Student: This site poses a mixed chemical problem. It is studded with lysines and arginines, yet greasy side chains, glutamines and stretches of exposed backbone lie among them, so a binder needs acids, oily surfaces and hydrogen bonds, each in the right place. The target is a PIN domain nuclease from a Verrucomicrobiota bacterium, and the binder is a minibinder of 91 residues.
Target sequence: MATTRARRVGMTGLLDTNVALYLLGGRLAARLPTGSYGVSVITEMELLAWPSLTTEEEKKVRQFLGQLVICELTPTIRARAVQLRREQHLKLPDAVVCATAMEFGVELWTNDTTLAKVPGLACRAVNLLA
Starting binder: MTAEEFLRRYVERQARRTGLSPEEVRAFGPQVVAVDGDLFALYEPDFGALIIGADEDDPEFDPPADALAMADTPEEARRAFEEWLRRRAAQ

In silico complex, binder last:
């Protein structure tokens, strides 16, 4: 039951690694709707482990991640990711990202049309600047 | 609380979350663009992010998680905040 004054705003959507990269690079044509966005710990690791990341680029990545919900790899998410990998033939990172979005009940922001076909997963594509 | 005090607390919080120094966080240029009651709208221009937070001393407020939106200007960020307020009030 919600309080009479206020409640926490739920997460609006989960970004996959490529959409997160587009945001970092200023590549999105339209702004995201105002809300709370997250990434999987897989995306966090992929961004911080980017090859040849300079010190200044790492600061930008850290500040960017600091503005997001970092979604942990819980036992429930792990179990769903294993199932998705088996049933949908997804690479393990994709399976974790999809499972995370499904467990949070949010859209996955992705331009990957393969992920858009996963049953039970709501996806939203982004438009990029030319 | 004042916009200046909110910004200072935001910078310190981000420094703790990110491992950056407060000076490094400030260099991204965060600024408060609107205040409504105990809510503050902060715009970070490097990513075009709108962040909405509350006075942390309000024990009954469950502040929103950090928001990330692309706003090209502080004025656009302020309008996005006003829209967010309208949606929240309708709940």
């Amino acid at each position: 039951m919600a309080t009479t004054r206020a409640r926490r705003v739920g997460m609006t959507g989960l970004l996959d690694t490529n959409v997160a990269l587009y945001l970092l690079g200023g590549r999105l044509a339209a702004r995201l709707p105002t809300g709370s966005y997250g990434v999987s710990v897989i995306t966090e690791m992929e961004l911080l482990a980017w090859p040849s990341l300079t010190t200044e680029e790492e600061k930008k990545v850290r500040q960017f991640l600091g503005q997001l919900v970092i979604c942990e790899l819980t036992p429930t998410i792990r179990a769903r990711a294993v199932q998705l990998r088996r049933e949908q033939h997804l690479k393990l990172p994709d399976a974790v990202v999809c499972a995370t979005a499904m467990e949070f009940g949010v859209e996955l922001w992705t331009n990957d049309t393969t992920l858009a076909k996963v049953p039970g997963l709501a996806c939203r594509a982004v438009n990029l600047l030319a | 609380m004042t916009a200046e005090e909110f910004l200072r607390r935001y910078v310190e919080r981000q420094a703790r979350r990110t491992g950056l120094s407060p000076e490094e966080v400030r260099a991204f240029g965060p600024q408060v663009v609107a205040v409504d009651g105990d809510l503050f709208a902060l715009y970070e221009p490097d990513f075009g992010a709108l962040i909405i937070g509350a006075d942390e001393d309000d024990p009954e407020f469950d502040p929103p998680a950090d928001a990330l939106a692309m706003a090209d200007t502080p004025e656009e960020a302020r309008r996005a905040f006003e829209e967010w307020l309208r949606r929240r009030a309708a709940q």
How are the variants judged?

Tutor: Nothing here has been measured at the bench: the structures come from a prediction model, and each effect is called from how that model rates the interface. The template is the best design so far, and every variant is compared with it.

Student: The first variant combines Y10->H, P63->W, A65->I and M70->E. On the binder, M70 sits in strand 4 against the target's L23 and R31. Y10 grazes Q63 and Q67, P63 grazes R8, and A65 lies near V9 and S36. What happens?

Tutor: The set is predicted to weaken binding, so the template stays. The model doesn't settle on a docked pose, so new contacts can't be read. One plausible cost is E70, which puts a charge where an oily side chain met L23, but four substitutions came together and none can be blamed alone.

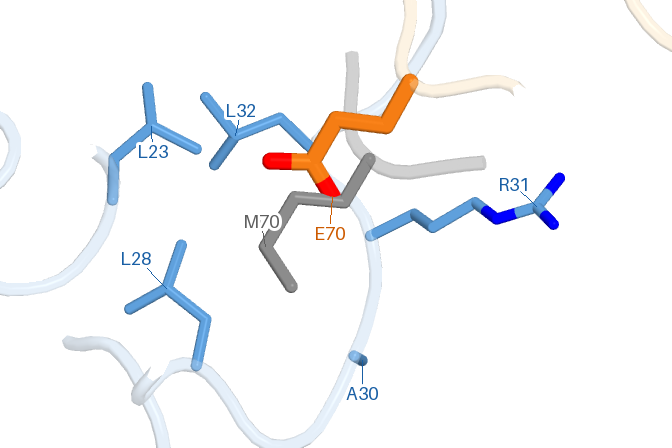
Close-up of M70->E near target residues L23, R31 and L32, with the old side chain gray, the new one orange and the target's residues blue. Each close-up shows one of several predicted models, with close polar atoms joined by dashes; a bond that most other predictions lack is treated as absent in the text.

Student: Next, F28->H with R87->Q. F28, in helix 2, lies across the target's K59, K60 and Q63, while R87, in helix 3, just reaches T34.

Tutor: This pair is expected to hurt, and the template is kept. Again the docked pose is uncertain. Histidine is more polar than phenylalanine, which may suit this contact less, though R87->Q could contribute.

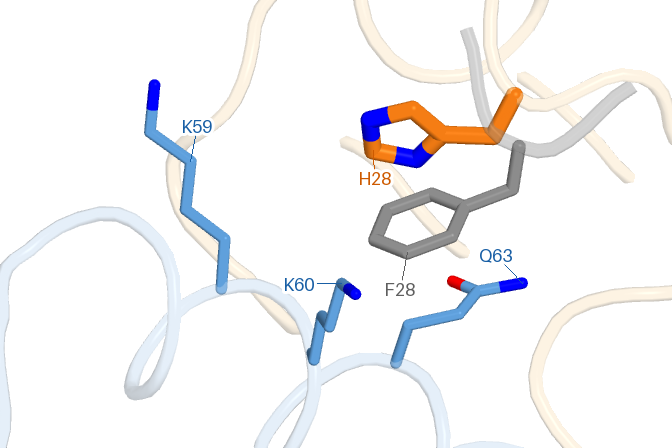
Close-up of F28->H beside target residues K59, K60 and Q63.

Student: What about T18->E with D62->W? T18, in helix 1, rests on the target's R62, and D62, in a loop, lies against R8.

Tutor: Predicted binding is reduced, and neither substitution is kept. With no reliable pose, the cause stays open. W62 gives up a negative charge beside an arginine, which may matter. E18 would bring an acid towards R62, so charge alone doesn't explain a loss there.

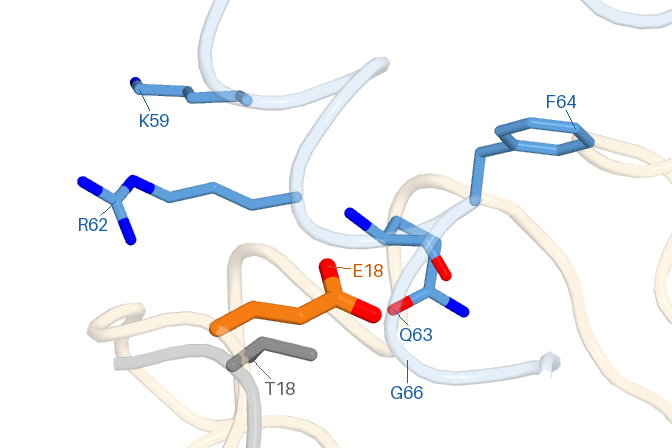
Close-up of T18->E with target residues K59, R62 and Q63.

Student: Now two small changes, Y10->F and E44->D. Y10, in helix 1, and E44, in strand 2, both sit at the edge of contact with the target's Q63 and Q67.

Tutor: Small as they are, they are predicted to be damaging together, and the template doesn't change. The model gives no dependable view of the new contacts. Phenylalanine lacks tyrosine's hydroxyl and aspartate is shorter than glutamate, so both may offer less to the two glutamines.

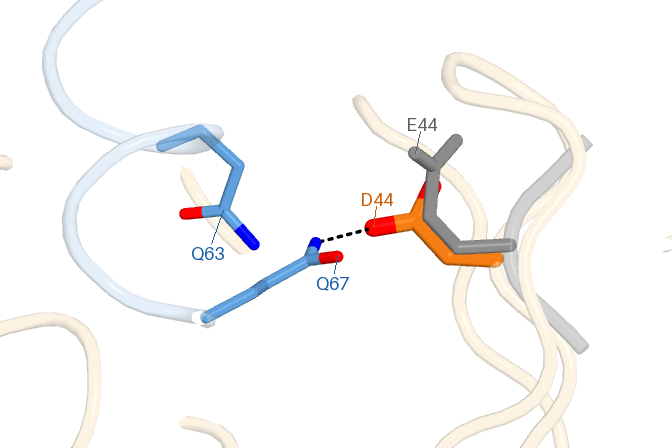
Close-up of E44->D facing target residues Q63 and Q67.

Student: F28 comes up again, as F28->Y, alongside E76->K. E76, in helix 3, lies close to the target's R31.

Tutor: The variant is predicted to bind more weakly, so F28 and E76 remain. The pose is too uncertain to list contacts. K76 would swap an acid for a positive charge near an arginine, a likely source of repulsion, but Y28 may share the blame.

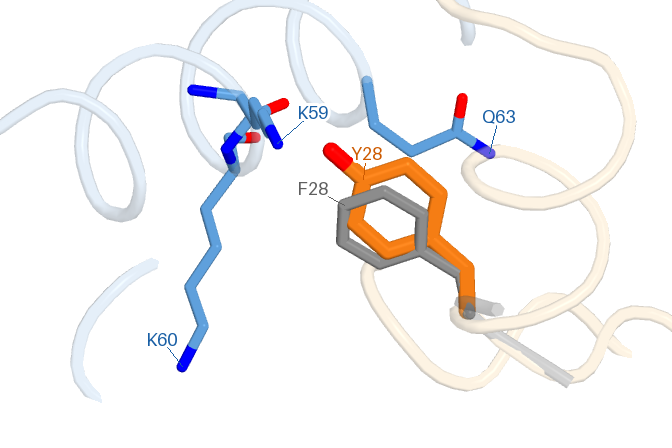
Close-up of F28->Y with target residues K59, K60 and Q63.

Student: Then L20->A, D46->M, F47->L and A65->V. L20, in a loop, covers the target's K59, R62 and Q63. F47, in another loop, touches L24, K60, Q63 and F64. D46 brushes K60.

Tutor: Together they are expected to hurt, and none is carried forward. The new side chains can't be placed with confidence. Alanine at 20 leaves much less oily surface than leucine, which is one possible reason among four.

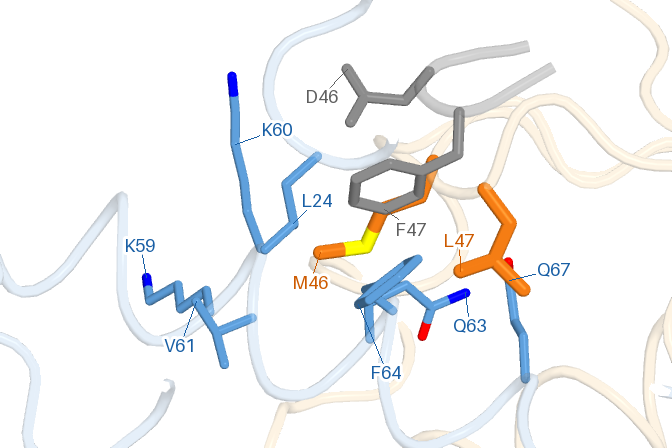
Close-up of F47->L and D46->M near target residues L24, K60, Q63 and F64.

Student: F28->Y returns, this time with M70->F. Could a larger ring at 70 do more against L23 and R31?

Tutor: It isn't predicted to: binding is modelled as weaker, and the template stands. No trustworthy pose shows where F70 goes. Phenylalanine is stiffer than methionine and may adapt less well, but Y28 is present too, so the pair can't be separated.

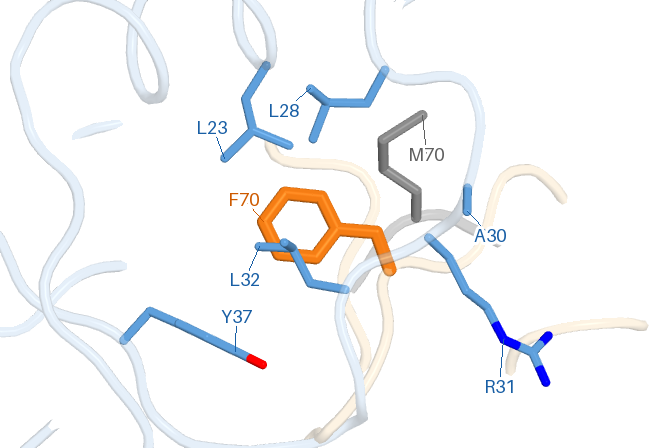
Close-up of M70->F with target residues L23, R31 and L32.

Student: How about F28->L with A65->S? That trades the ring for a branched chain, and adds a hydroxyl in the loop near V9 and S36.

Tutor: The pair is predicted to weaken binding, and both old residues stay. Contacts again can't be read. Leucine is oily but not aromatic, so a flat ring may be what position 28 needs, with the doubt that S65 came along.

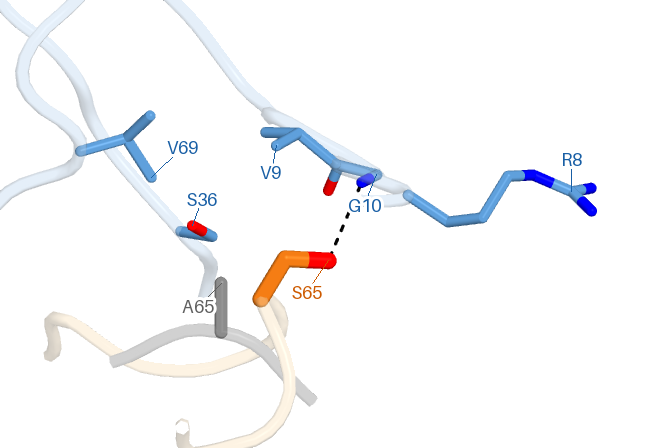
Close-up of A65->S near target residues V9, S36 and V69.

Student: Next, P64->V and L68->W. P64, in a loop, grazes V9. L68, in strand 4, pairs backbone to backbone with the target's G35.

Tutor: This variant is predicted to bind far more tightly, and both substitutions enter the template. W68 keeps the pairing with G35 and now lies against L23, L32 and Y37, while V64 meets V69. The whole pose shifts: Y10 hydrogen-bonds to Q63, and E44 to Q63 and Q67, while F47 loses L24 and I51 loses Q67. The large aromatic surface of W68 probably suits its oily neighbors, but V64 arrived with it.

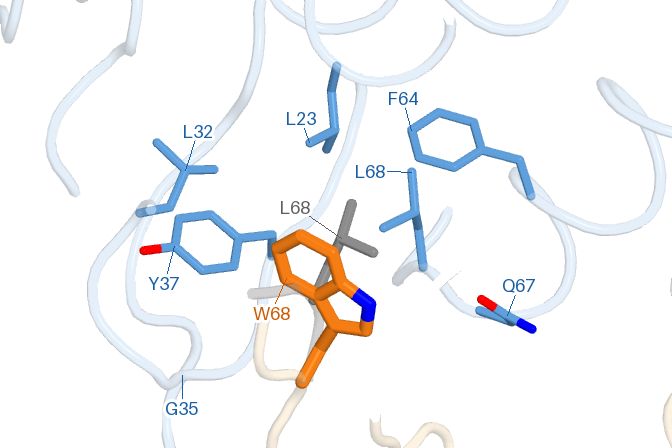
Close-up of L68->W among target residues L23, L32, G35 and Y37.

Student: On that new template, take E44->K and P63->Y. E44 now hydrogen-bonds to Q63 and Q67, and P63 has no steady contact.

Tutor: Predicted binding is reduced, and the template is unchanged. K44 still hydrogen-bonds to Q67 but loses Q63, and Y63 finds no steady partner. Elsewhere, Q14 loses its hydrogen bond to Q63, R17 its bond to the backbone of L68, and W68 its contact with L32. A positive charge at 44 may fit poorly on so basic a site.

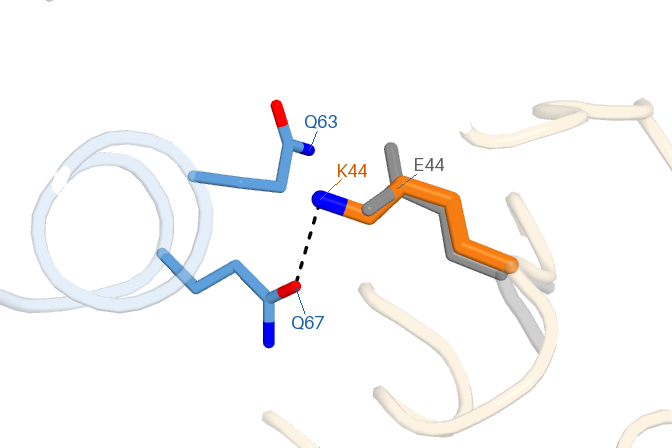
Close-up of E44->K beside target residues Q63 and Q67.

Student: Now Q14->M with D38->G. Q14, in helix 1, hydrogen-bonds to Q63 and touches G66. D38, in a loop, forms a salt bridge with R5. That's two polar contacts at stake.

Tutor: Even so, the pair is predicted to strengthen binding, and M14 and G38 join the template. M14 still lies on G66, R17 now touches G66 as well, and G38 contacts nothing steadily. The oily methionine may suit the glycine surface, but the contacts don't explain why losing the salt bridge is affordable, and the two effects aren't separated.

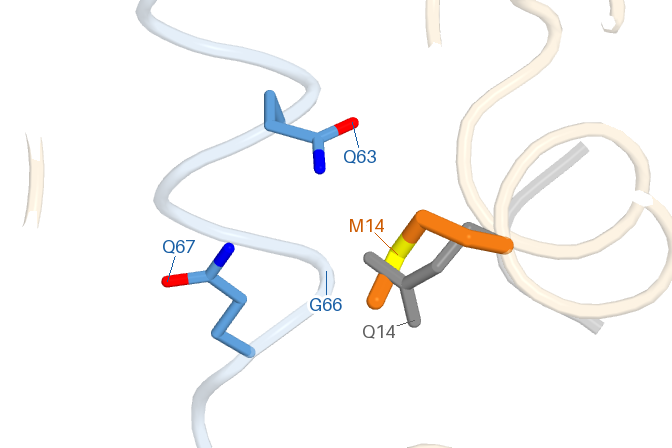
Close-up of Q14->M near target residues Q63, G66 and Q67.

Student: Four at once: F28->W, E44->R, D46->F and A65->Q. F28 still covers K59, K60 and Q63, E44 bonds to Q63 and Q67, D46 touches K60, and A65 only brushes its neighbors.

Tutor: The set is predicted to be severely damaging, and nothing is kept. W28 holds only Q63. R44 bonds to the backbone of Q67 but loses Q63. F46 gains L24, K60, Q63 and F64, and Q65 gains V69, yet the pose shifts, and Y10 loses its bond to Q63. The added bulk and lost acids may disturb the fit, but no single culprit emerges.

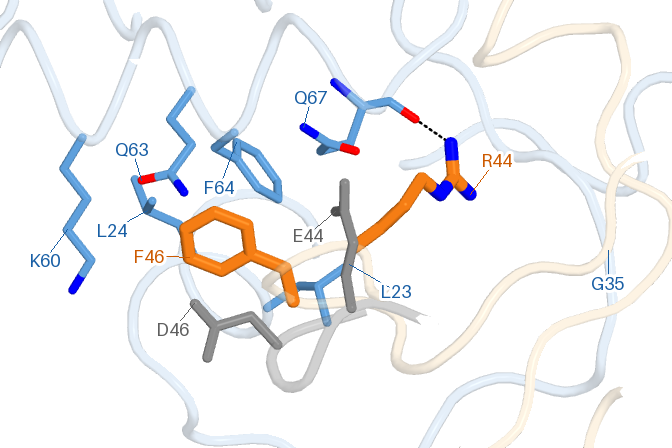
Close-up of D46->F and E44->R with target residues L24, K60, Q63, F64 and Q67.

Student: Next, M14->I, E44->Q, L50->I and W68->L. L50, in strand 3, touches Q67, and W68 still meets L23, L32 and Y37.

Tutor: Binding is expected to be weaker, so the template stands. L68 keeps the G35 pairing but loses all three side-chain neighbors, and Q44 merely brushes Q63. I14 and I50 keep their contacts. D46 gains a salt bridge with K60, apparently without making up the difference. Losing the broad ring at 68 is a reasonable suspect, though not an isolated one.

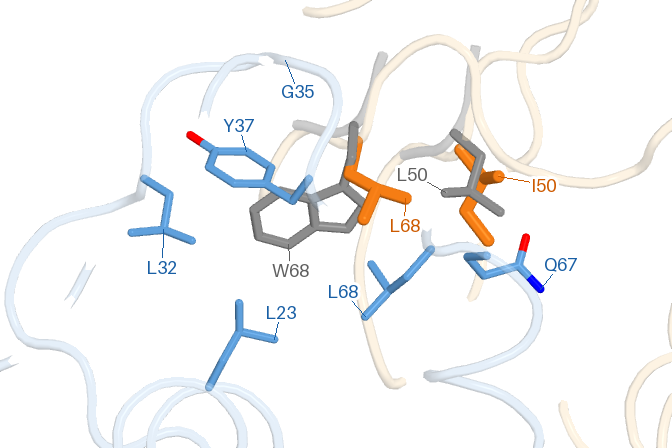
Close-up of W68->L and L50->I near target residues L23, L32, Y37 and Q67.

Student: L50->A and M70->F come next. In this template M70 touches L28, R31 and L32, and its backbone bonds to R31.

Tutor: The pair is predicted to weaken binding greatly, and both are dropped. A50 touches nothing steadily. F70 keeps the backbone bond and meets L23, R31 and L32, so it loses little contact itself. The contacts therefore don't account for so large a drop.

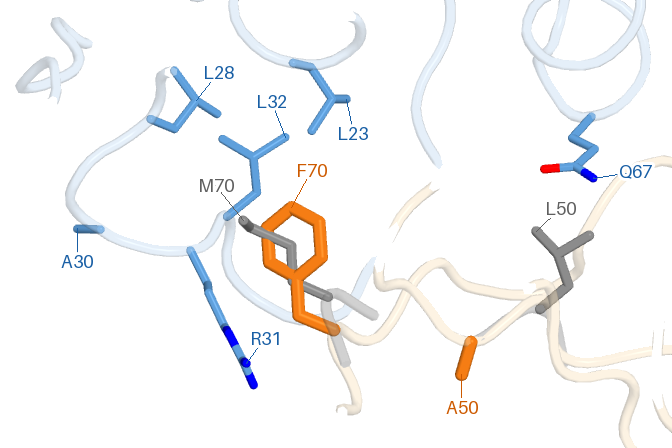
Close-up of M70->F and L50->A with target residues L23, R31, L32 and Q67.

Student: And L50->Q with W68->L?

Tutor: That is predicted to bind more weakly, so W68 and L50 stay. L68 again pairs with G35 but misses L23, L32 and Y37, and Q50 hardly meets Q67, although F47 regains L24. The smaller, non-aromatic side chain at 68 is a likely factor, with Q50 as a possible partner in the loss.

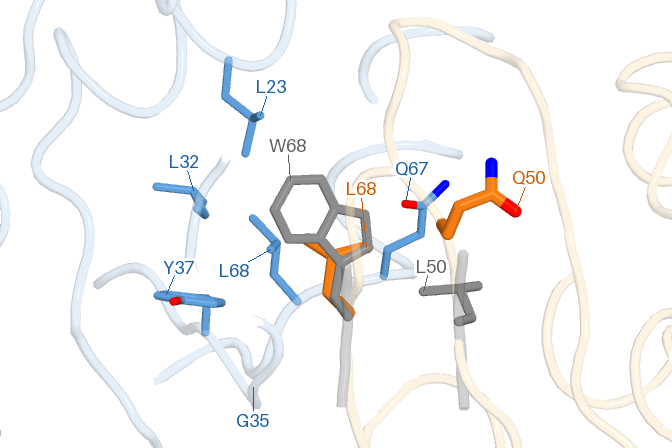
Close-up of W68->L and L50->Q with target residues L23, L32, Y37 and Q67.

Student: R17->H with A54->V? R17, in helix 1, hydrogen-bonds to the backbone of G66 and L68. A54, in strand 3, touches nothing.

Tutor: Predicted binding is reduced, and the template is kept. H17 holds G66 but loses L68, plausibly because histidine is shorter than arginine. V54 makes no steady contact either, so suspicion falls on position 17, without proof.

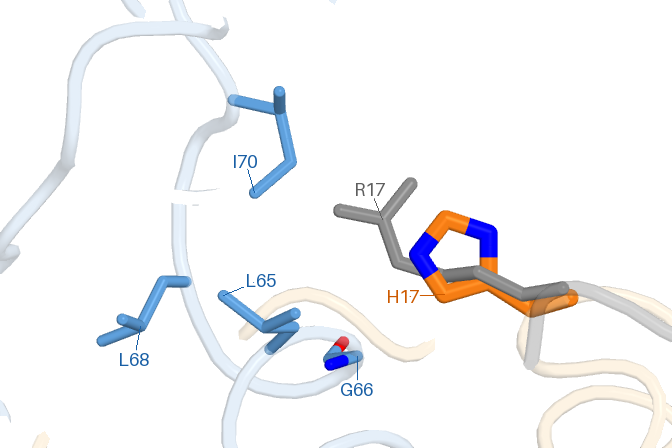
Close-up of R17->H near target residues G66 and L68.

Student: Now F47->S, L50->V, G53->V and E56->R. F47 touches K60, Q63, F64 and Q67, L50 touches Q67, and the backbone of G53 bonds to R5. E56, in a loop, has no steady contact.

Tutor: The set is predicted to be advantageous, and all four enter the template. Oddly, S47, V50 and V53 touch nothing steadily, and R56 sits near R8, a like charge. Meanwhile I51 gains Q67, A65 pairs backbone to backbone with Q67, and W68 gains F64 but loses L32. Y10 also loses its bond to Q63. These contacts don't clearly explain the gain, and no one substitution earns the credit.

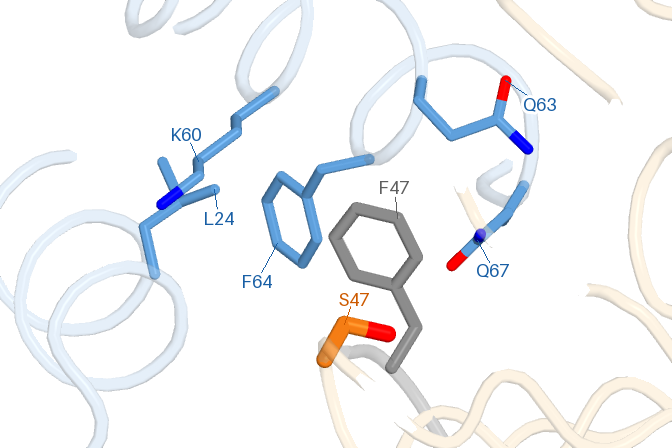
Close-up of F47->S with target residues K60, Q63, F64 and Q67.

Student: L20->E with A65->R, then. L20 covers K59, R62 and Q63, and A65 has that new pairing with Q67.

Tutor: The pair is predicted to be heavily damaging, and the template stays. E20 only skims its old neighbors, despite the basic residues there, and R65 loses the pairing. T18 loses R62, and E24 no longer touches K59. Position 20 seems to favor an oily side chain over an acid, but R65 may contribute.

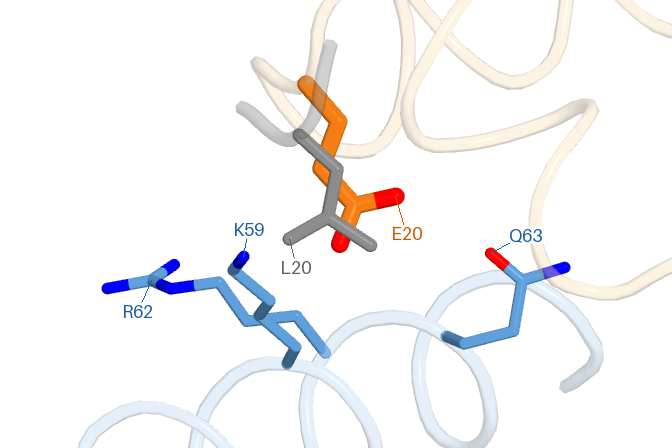
Close-up of L20->E beside target residues K59, R62 and Q63.

Student: So which design is best overall?

Tutor: The one carrying M14, G38, S47, V50, V53, R56, V64 and W68, which is predicted to bind far more tightly than the start.
Best design: MTAEEFLRRYVERMARRTGLSPEEVRAFGPQVVAVDGGLFALYEPDSGAVIIVADRDDPEFDPVADAWAMADTPEEARRAFEEWLRRRAAQ

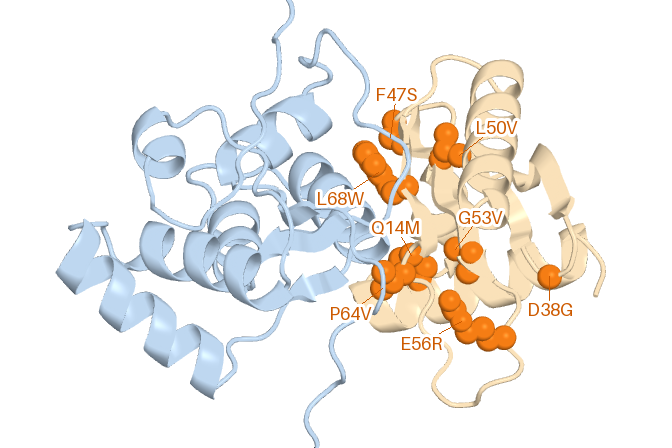
The whole final complex, with the target pale blue, the binder pale orange, and the side chains that differ from the start as orange spheres.

Student: What does this target want from a binder?

Tutor: The predictions favor a large aromatic at 68, lying against L23, Y37 and F64 while its backbone pairs with G35. W68 arrived in a strong gain, and both variants that returned it to leucine lost, always in company. They favor phenylalanine at 28, where H, Y, L and W all sat in losing sets, and leucine at 20, where A and E did. Methionine fares better than E or F at 70.

For polar contacts, they favor glutamate at 44 for Q63 and Q67, since D, K, R and Q all came with losses, and arginine at 17 for the backbone of G66 and L68. Acids suit the basic patches: in the best model E24 pairs with K59, D62 with R5, D66 with R8, and D72 and E76 with R31. Position 65 seems best left as alanine.

Avoid trimming the oily contacts at 20 and 68, or placing positive charge at 44 or 76. R56 warns against making that a blanket rule, as it belongs to a winning set. Positions 47 and 50 are harder to read: S47 and V50 came with a gain, while other replacements there came with losses. Since most substitutions were tried in groups, these are leanings to test, not settled rules.